Q: What is the target here, and what is the starting binder?
Target: MALIADELRAKAEVYYGDDICQQCTQLLLKEAGLPNGLLPLKDLIECGYVQETGYVWLKQKKRVDHVFQSLGRLVSYGTEITGYAEKGRIKKVKGIKTRELMVWVPVEEIALDEPATGKLICKSIAGITRTFPASAFHIPEKENQKKNFAAPKPVVLMEGAPQVVKNN
Starting binder: EVQLQESGGGLVQAGGSLRLSCAASGRTSRIYATGWFRQAPGKEREFVAEITGFFLTTYYADSVKGRFTISRDNAKNTVYLQMNSLKPEDTAVYYCAAKGLGDEDYSYWGQGTQVTVSS

Co-folded model of the target and the binder:
Amino acid sequence: MALIADELRAKAEVYYGDDICQQCTQLLLKEAGLPNGLLPLKDLIECGYVQETGYVWLKQKKRVDHVFQSLGRLVSYGTEITGYAEKGRIKKVKGIKTRELMVWVPVEEIALDEPATGKLICKSIAGITRTFPASAFHIPEKENQKKNFAAPKPVVLMEGAPQVVKNN
Amino acid sequence: EVQLQESGGGLVQAGGSLRLSCAASGRTSRIYATGWFRQAPGKEREFVAEITGFFLTTYYADSVKGRFTISRDNAKNTVYLQMNSLKPEDTAVYYCAAKGLGDEDYSYWGQGTQVTVSS
Repeated sequence: MALIADELRAKAEVYYGDDICQQCTQLLLKEAGLPNGLLPLKDLIECGYVQETGYVWLKQKKRVDHVFQSLGRLVSYGTEITGYAEKGRIKKVKGIKTRELMVWVPVEEIALDEPATGKLICKSIAGITRTFPASAFHIPEKENQKKNFAAPKPVVLMEGAPQVVKNN
Repeated sequence: EVQLQESGGGLVQAGGSLRLSCAASGRTSRIYATGWFRQAPGKEREFVAEITGFFLTTYYADSVKGRFTISRDNAKNTVYLQMNSLKPEDTAVYYCAAKGLGDEDYSYWGQGTQVTVSS
């Protein structure tokens, strides 16, 4: 539980419902440069983001256990996931565990390798560090279309996006 | 509902500077991106700058890169456009616009503020 939840909520952007929360999560991953399949969450009920600190929370109805097929890795995503998001990484992660040998090991940080090598580094609380190809966490756009993924992208060309202004 | 109010426009000599402000009110938590557009007489409205997303990524039209800087003060729900090294061709009505999460198009618009750059 967040001891300062009311103060955090006053400064947070909070969203409710699976569609908007999935959309928010995908935008966060894309903006951070992290793979779009990194957080395969389901039935999201709430999410929030504190811009000043990068603090994020995601609430889903049930724990999701997911196997990343190309890695043979089992990862558990709890009903409440929190962390601090920044470009290229999510720090102080809570609510995500990976299977190591016969035990679940909490994931502490997920980051892109530096310099950019196309690899993702996962650090666990137990001091275990694993490096994976970032592509192992990618989901093809066909699957993203079914989730009503709308990635707003500004038109940065001279041909500005809105051509029609509503007259008053 | 989100309302946008621009301020800071005016007359300035070429080479001078102005800072435009866009104050947002209402349901400002719905704002995902804020941008500036401008329209000179007899011309189509054009994109100037945008600040967007969770990490406040900025984008600029080529004609203003290096001269204009967009920034956001979340505590005041205000977005700024710092305009330096102004040229007569920067003369236009400048509009603040905003869009929400998941929107492809800007749906909230201010009334505009006039910027006039004399030679």

A: The target is a DUF538 domain-containing protein from a eukaryote, and the sequence may be just one domain of it. The binder is a nanobody, a single antibody domain that binds mainly through three loops, CDR1 to CDR3. Residues are numbered sequentially along each chain as shown.

Q: Where on the target does it sit?

A: On a patch built around helix residues I20, Q23, C24, L27, L28, E31 and A32. Strand residues E13, Y15, Y49, A85 and E86 and loop residues Q51 and K87 surround them. The patch mixes greasy and charged groups. Both the structures and the binding effects discussed here are computed estimates, not laboratory measurements.

Q: And how do the rounds work?

A: Each round tests one mutation on the incumbent, the best design so far. Only a predicted improvement is carried forward.

Q: Round 1 is F54A, in CDR2. The binder's F54 packs against the target's C24, L27, L28, E31 and Y49, and its backbone hydrogen-bonds to E31 and Y49. Is the F54A variant predicted to bind the target worse?

A: Yes, far worse, so the incumbent stays. The model finds no placement it trusts, leaving no new contacts to read. The likely reason is the loss of a large aromatic side chain from a greasy part of the site.

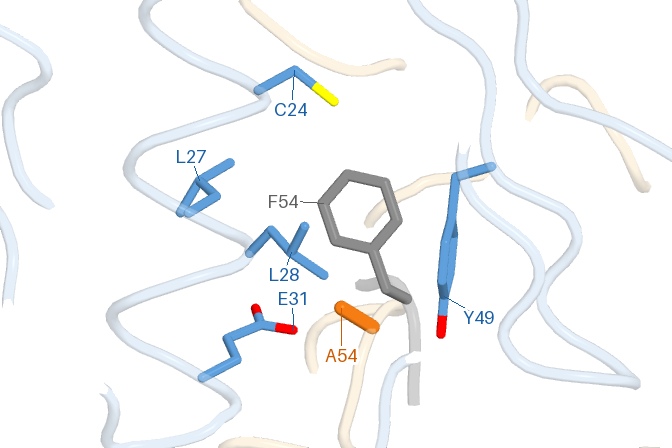
F54A in close-up, with the old side chain gray, the new one orange and the target's C24, L27, L28, E31 and Y49 blue. Only one of the repeated predictions is pictured each time, with dashes for its possible hydrogen bonds; the text counts only contacts that most of the models share.

Q: Round 2 is Y59F, later in CDR2. Y59 has no steady contact with the target. Describe the predicted binding consequence.

A: None. The incumbent is kept. F59 makes no steady contact either, though the modelled pose shifts. Removing a hydroxyl that the target doesn't engage would plausibly change little.

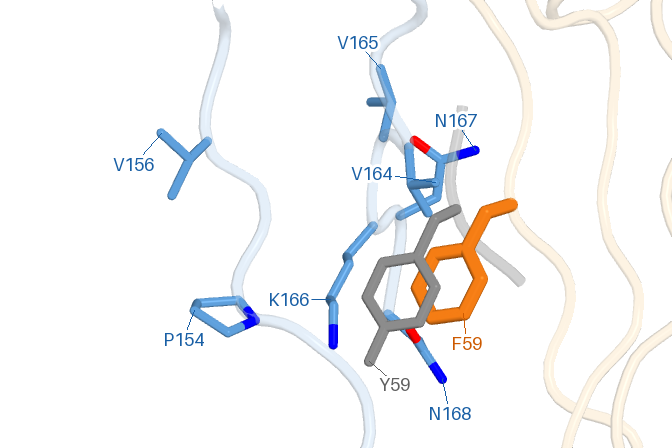
Y59F in close-up, near target residues P154, V156, V164, V165, K166, N167 and N168.

Q: Round 3 is Y59N, at the same untouched position, now swapping the ring for a small polar side chain. Is this variant predicted to be a weaker or stronger partner for the target?

A: Apparently neither, so it isn't carried forward. N59 still has no steady contact. The pose shifts and the binder's Y32 now packs on the target's E31, with no clear predicted gain. Position 59 seems to lie outside the working interface.

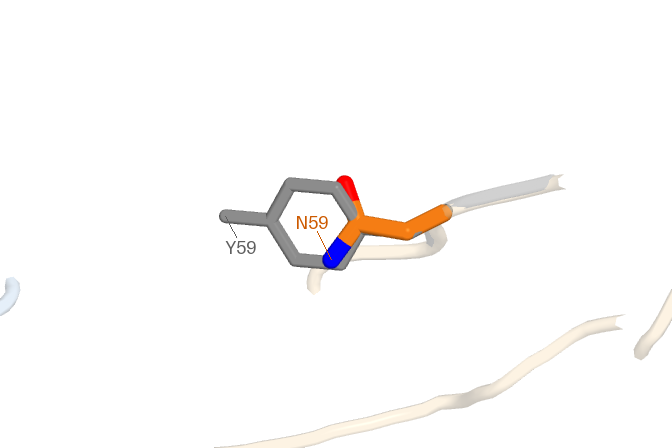
Y59N in close-up, with the old binder laid onto the new pose and no target residue close enough to be drawn.

Q: Round 4 is Y32M, in CDR1. Y32 packs on the target's L27 and hydrogen-bonds to E31. Had the designers chosen Y32M, would the binder be expected to hold the target more firmly?

A: No, about as firmly as before, and the incumbent stays. M32 still packs on L27 but loses the hydrogen bond to E31, while the backbone of the binder's F55 gains one to that same residue. Methionine is also large and greasy, which may be enough beside L27.

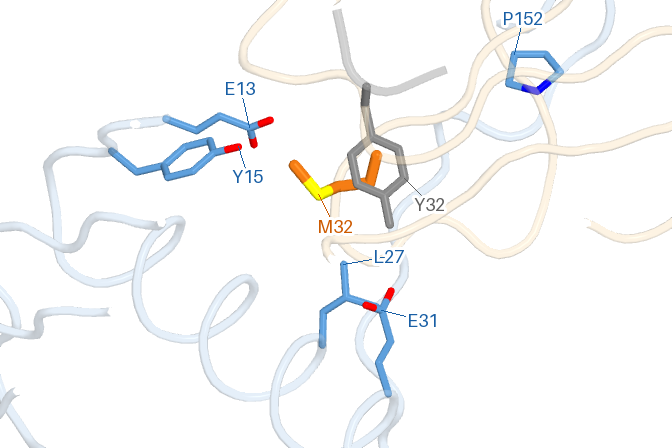
Y32M in close-up, with the target's E13, Y15, L27, E31 and P152.

Q: Round 5 is F54G. It returns to the CDR2 phenylalanine that packs on the target's C24, L27, L28, E31 and Y49, and removes the side chain altogether. Is the variant predicted to bind worse?

A: Yes, far worse; the incumbent stays. Again there is no trustworthy pose. Glycine offers nothing to fill the space of the ring, and its flexibility may also unsettle the loop.

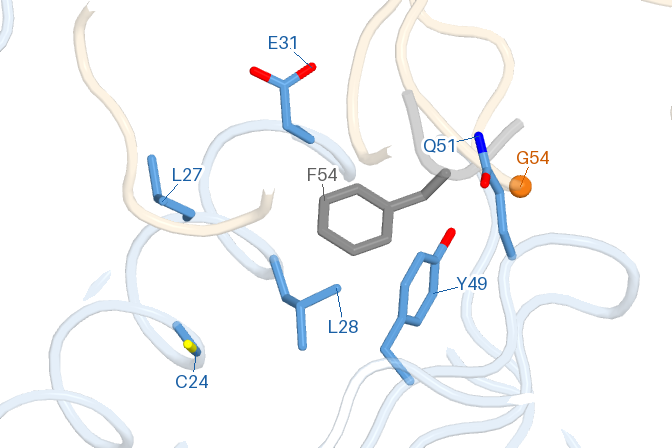
F54G in close-up, with the target's C24, L27, L28, E31, Y49 and Q51.

Q: Round 6 is F54I, which replaces the same ring with a branched, greasy side chain. What is the predicted consequence?

A: Decline, and a large one, so this mutation is dropped too. The model can't place the complex with confidence. Since isoleucine is hydrophobic, greasiness alone doesn't seem to be enough here; the size or flat shape of an aromatic ring probably matters.

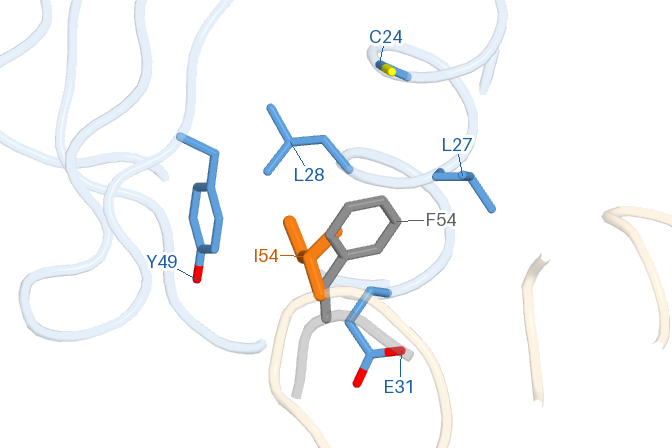
F54I in close-up, with the target's C24, L27, L28, E31 and Y49.

Q: Round 7 is K99Q, in CDR3. K99 has no steady contact with the target, and the mutation removes its positive charge. Is the variant predicted to be a weaker or stronger partner?

A: Neither, it appears, and the incumbent stays. Q99 makes no steady contact. The pose shifts and F55's backbone gains a hydrogen bond to the target's E31, without a clear predicted benefit. The lysine's charge seems to do little for binding.

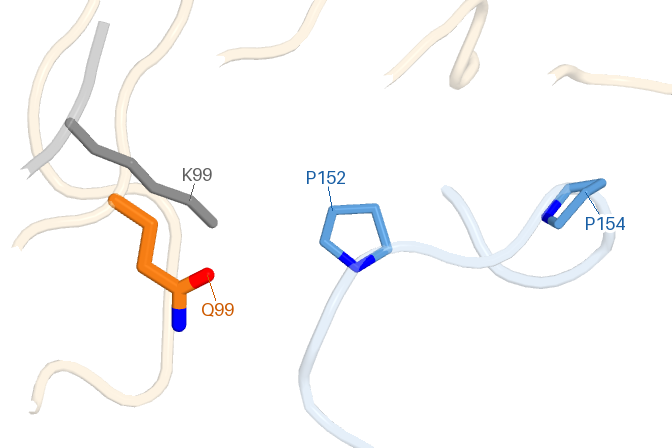
K99Q in close-up, near the target's P152 and P154.

Q: Round 8 is L101I, also in CDR3. L101 packs on the target's I20, C24 and L27. Had the designers chosen L101I, would the binder be expected to hold on more firmly?

A: Yes, far more firmly, and L101I becomes part of the incumbent. I101 packs on the target's Y15, I20 and C24. Y32 also packs on E31, and F55's backbone hydrogen-bonds to E31. Isoleucine is as greasy as leucine but branched differently, so a better fit is plausible, though the contacts alone don't account for so large a predicted gain.

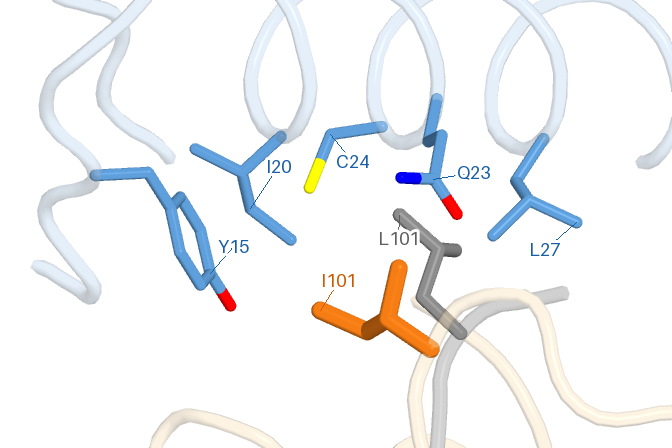
L101I in close-up, with the old binder laid onto the new pose and the target's Y15, I20, Q23, C24 and L27.

Q: Round 9 is T57S, in CDR2. T57 only grazes the target's K87. Is the T57S variant predicted to bind worse?

A: No, about equally, so the incumbent stays. S57 hydrogen-bonds to K87 as the pose shifts. Serine keeps threonine's hydroxyl but loses a methyl group, a small change that may simply have little net effect.

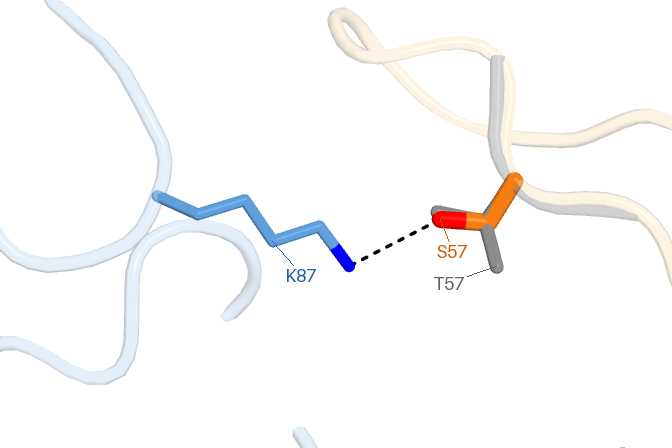
T57S in close-up, with the old binder laid onto the new pose and the target's K87.

Q: Round 10 is D105E, in CDR3. D105 just brushes the target's A151, and the mutation lengthens the side chain while keeping its negative charge. What is the predicted consequence?

A: None, and it isn't carried forward. E105 has no steady contact. In the shifted pose, the binder's R45 packs on the target's M158 and its F47 on P154, but these framework contacts bring no clear predicted advantage.

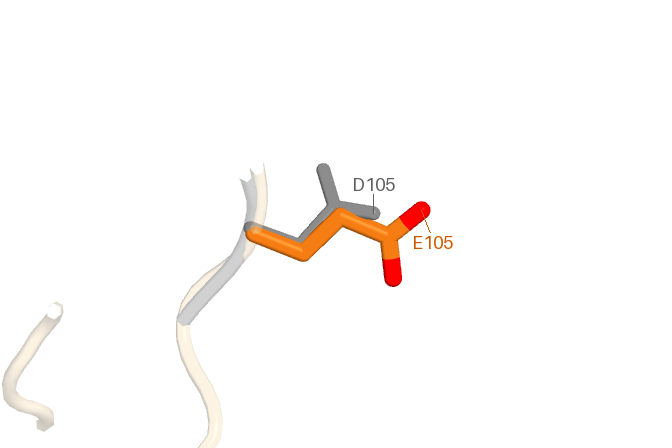
D105E in close-up, with the old binder laid onto the new pose and no target residue close enough to be drawn.

Q: Round 11 is S29K, in CDR1. S29 hydrogen-bonds to the target's Y15 through its backbone. Is the lysine variant predicted to be a weaker or stronger partner?

A: Weaker, so the incumbent stays. K29 keeps the backbone bond to Y15, and the binder's R72 even gains a salt bridge with the target's E13. The listed contacts therefore don't explain the predicted loss.

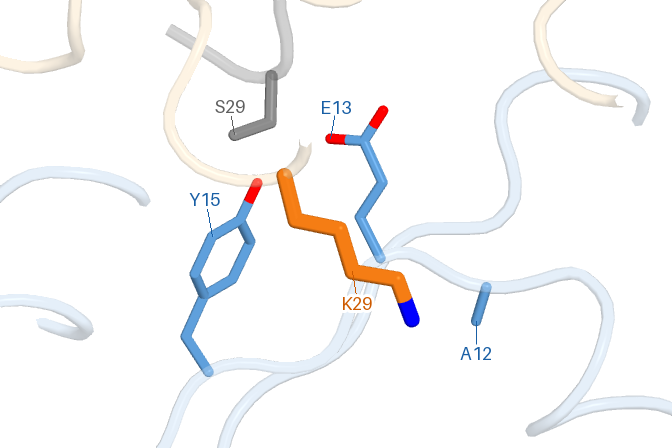
S29K in close-up, with the target's A12, E13 and Y15.

Q: Round 12 is T52L, in CDR2. T52 makes no steady contact with the target. Had the designers chosen T52L, would the binder be expected to hold on more firmly?

A: Yes, more firmly, and T52L joins L101I in the incumbent. L52 packs on the target's E31. T57 gains hydrogen bonds to E31, and F54's backbone gains one to Q51, while Y32 loses its packing on E31 and F54 its packing on C24 and E31. The larger nonpolar side chain probably helps by filling space, but so much shifts that its own share is uncertain.

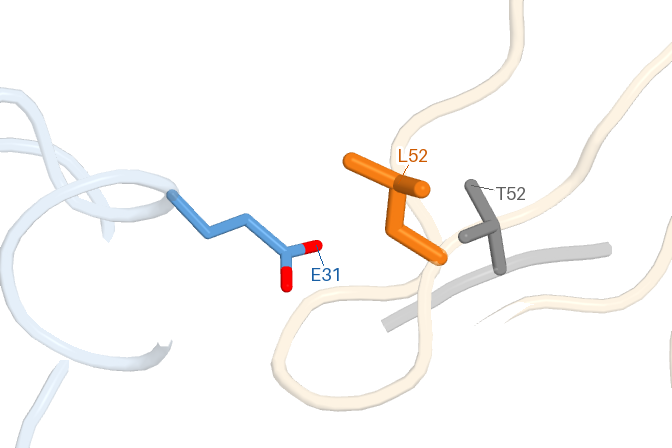
T52L in close-up, with the target's E31.

Q: Round 13 is G53K, next door in CDR2. G53 has no side chain to offer and only grazes the target's E31, Y49 and Q51. Is the G53K variant predicted to bind worse?

A: No, better, and it's carried forward. K53 forms a salt bridge with the target's E13 and a hydrogen bond to Y15. A positive charge suits an acidic neighbor, which is the likely source of the gain.

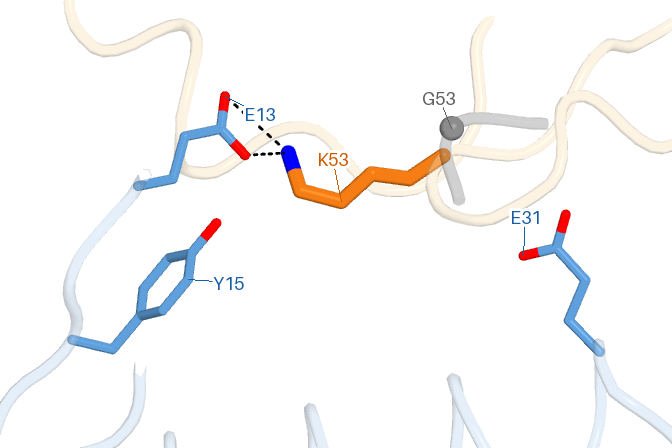
G53K in close-up, with the target's E13, Y15 and E31.

Q: Round 14 is F55Y, again in CDR2. F55 packs on the target's E31, A32, A85, E86 and K87, and its backbone hydrogen-bonds to E31. What is the predicted consequence?

A: Decline, and a steep one; the incumbent stays. Y55 keeps the backbone bond but now packs on Q51 instead. Y32 and T57 lose hydrogen bonds to E31, and T57 loses one to K87, despite new packing on E31 by F54 and L56. The added polar hydroxyl probably suits the old pocket poorly.

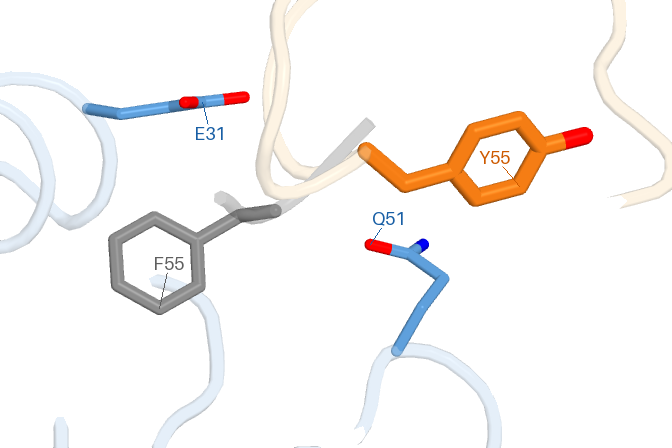
F55Y in close-up, with the old binder laid onto the new pose and the target's E31 and Q51.

Q: Round 15 is F54Y, which puts the same kind of hydroxyl on the neighboring ring. In the incumbent, F54 packs on the target's L27, L28 and Y49, with backbone bonds to E31 and Y49. Is the variant predicted to be a weaker or stronger partner?

A: Apparently neither, so F54 is retained. Y54 keeps all those contacts and adds a backbone bond to Q51. Elsewhere, R30 loses its packing on I20, K53 its hydrogen bond to Y15, and T57 its packing on K87. Keeping the aromatic ring probably preserves most of what matters here.

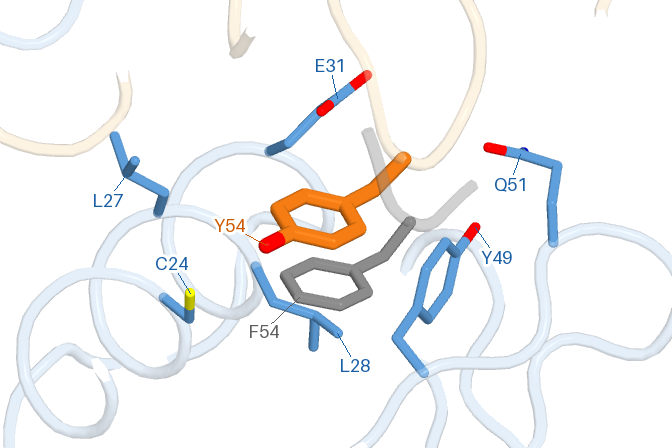
F54Y in close-up, with the target's C24, L27, L28, E31, Y49 and Q51.

Q: Round 16 is L52R. L52 packs on the target's E31, and arginine would put a positive charge beside that acid. Had the designers chosen L52R, would the binder be expected to hold on more firmly?

A: No, less firmly, and L52 stays. R52 does form a salt bridge with E31 and still packs on it. But the backbones of F54, F55 and T57 all lose their hydrogen bonds to E31, and that disruption may outweigh the new charge pairing.

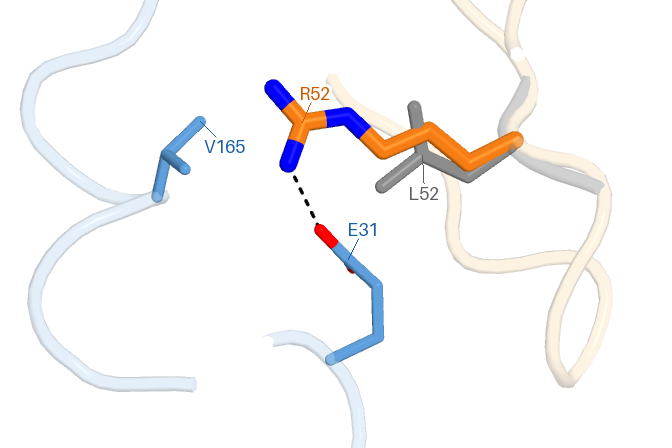
L52R in close-up, with the old binder laid onto the new pose and the target's E31 and V165.

Q: Round 17 is D105N, in CDR3. In the incumbent, D105 has no steady contact, and the mutation removes its negative charge. Is the variant predicted to bind worse?

A: No, about equally, so the incumbent is unchanged. N105 has no steady contact either, although the pose shifts. The charge at this position seems to matter little.

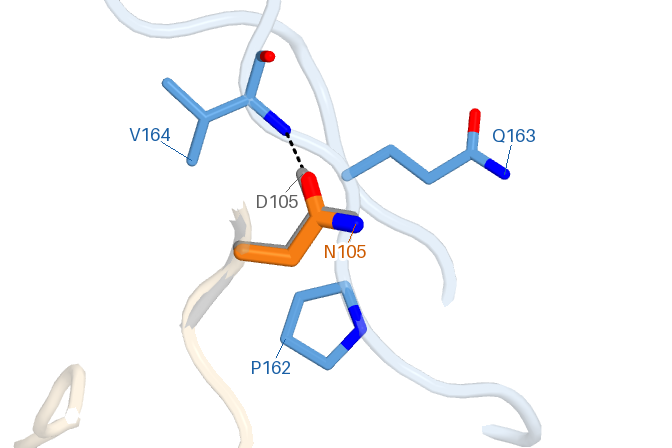
D105N in close-up, with the old binder laid onto the new pose and the target's P162, Q163 and V164.

Q: Round 18 is L56R, in CDR2. L56 hydrogen-bonds to the target's E31 through its backbone. What is the predicted consequence?

A: None, and it isn't carried forward. R56 merely grazes E31, and K53 loses its hydrogen bond to Y15. Leucine's listed contact came from its backbone, which may be why changing the side chain has little predicted effect.

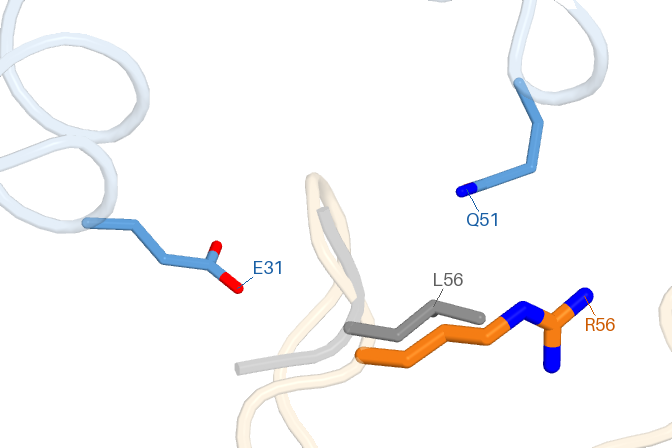
L56R in close-up, with the target's E31 and Q51.

Q: Which design stands at the end?

A: The one carrying L101I, T52L and G53K, predicted to bind far better than the start.
Final design: EVQLQESGGGLVQAGGSLRLSCAASGRTSRIYATGWFRQAPGKEREFVAEILKFFLTTYYADSVKGRFTISRDNAKNTVYLQMNSLKPEDTAVYYCAAKGIGDEDYSYWGQGTQVTVSS

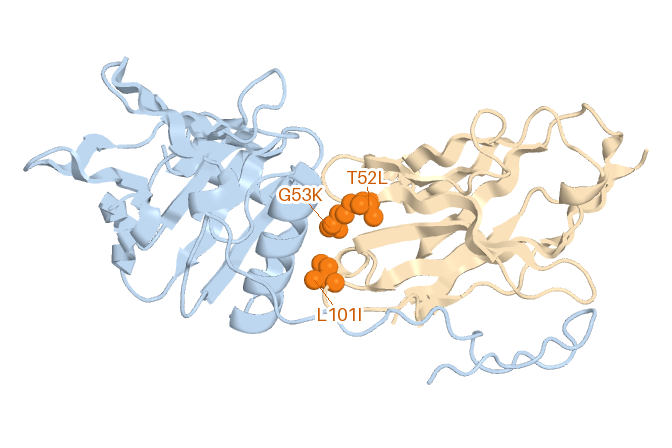
The whole final complex, with the target pale blue, the binder pale orange and the side chains that differ from the start shown as orange spheres.

Q: So what does this target want from a binder?

A: The predictions favor a CDR2 that carries most of the interface. Position 54 wants an aromatic ring against the target's L27, L28 and Y49: tyrosine is tolerated, while alanine, glycine and isoleucine are to be avoided. Position 55 favors phenylalanine over tyrosine near A32, A85, E86 and K87. Position 52 favors leucine over threonine or arginine, so a charge facing E31 isn't automatically useful. Position 53 favors lysine over glycine, probably because it reaches E13 and Y15.

In CDR3, position 101 favors isoleucine over leucine against a greasy patch around I20 and C24, though the size of that gain remains unexplained. In CDR1, position 32 accepts tyrosine or methionine beside L27, and lysine at position 29 is best avoided. The changes tried at 56, 57, 59, 99 and 105 make little predicted difference, so those positions look less promising for gains. Whether any of these designs truly binds is still unknown.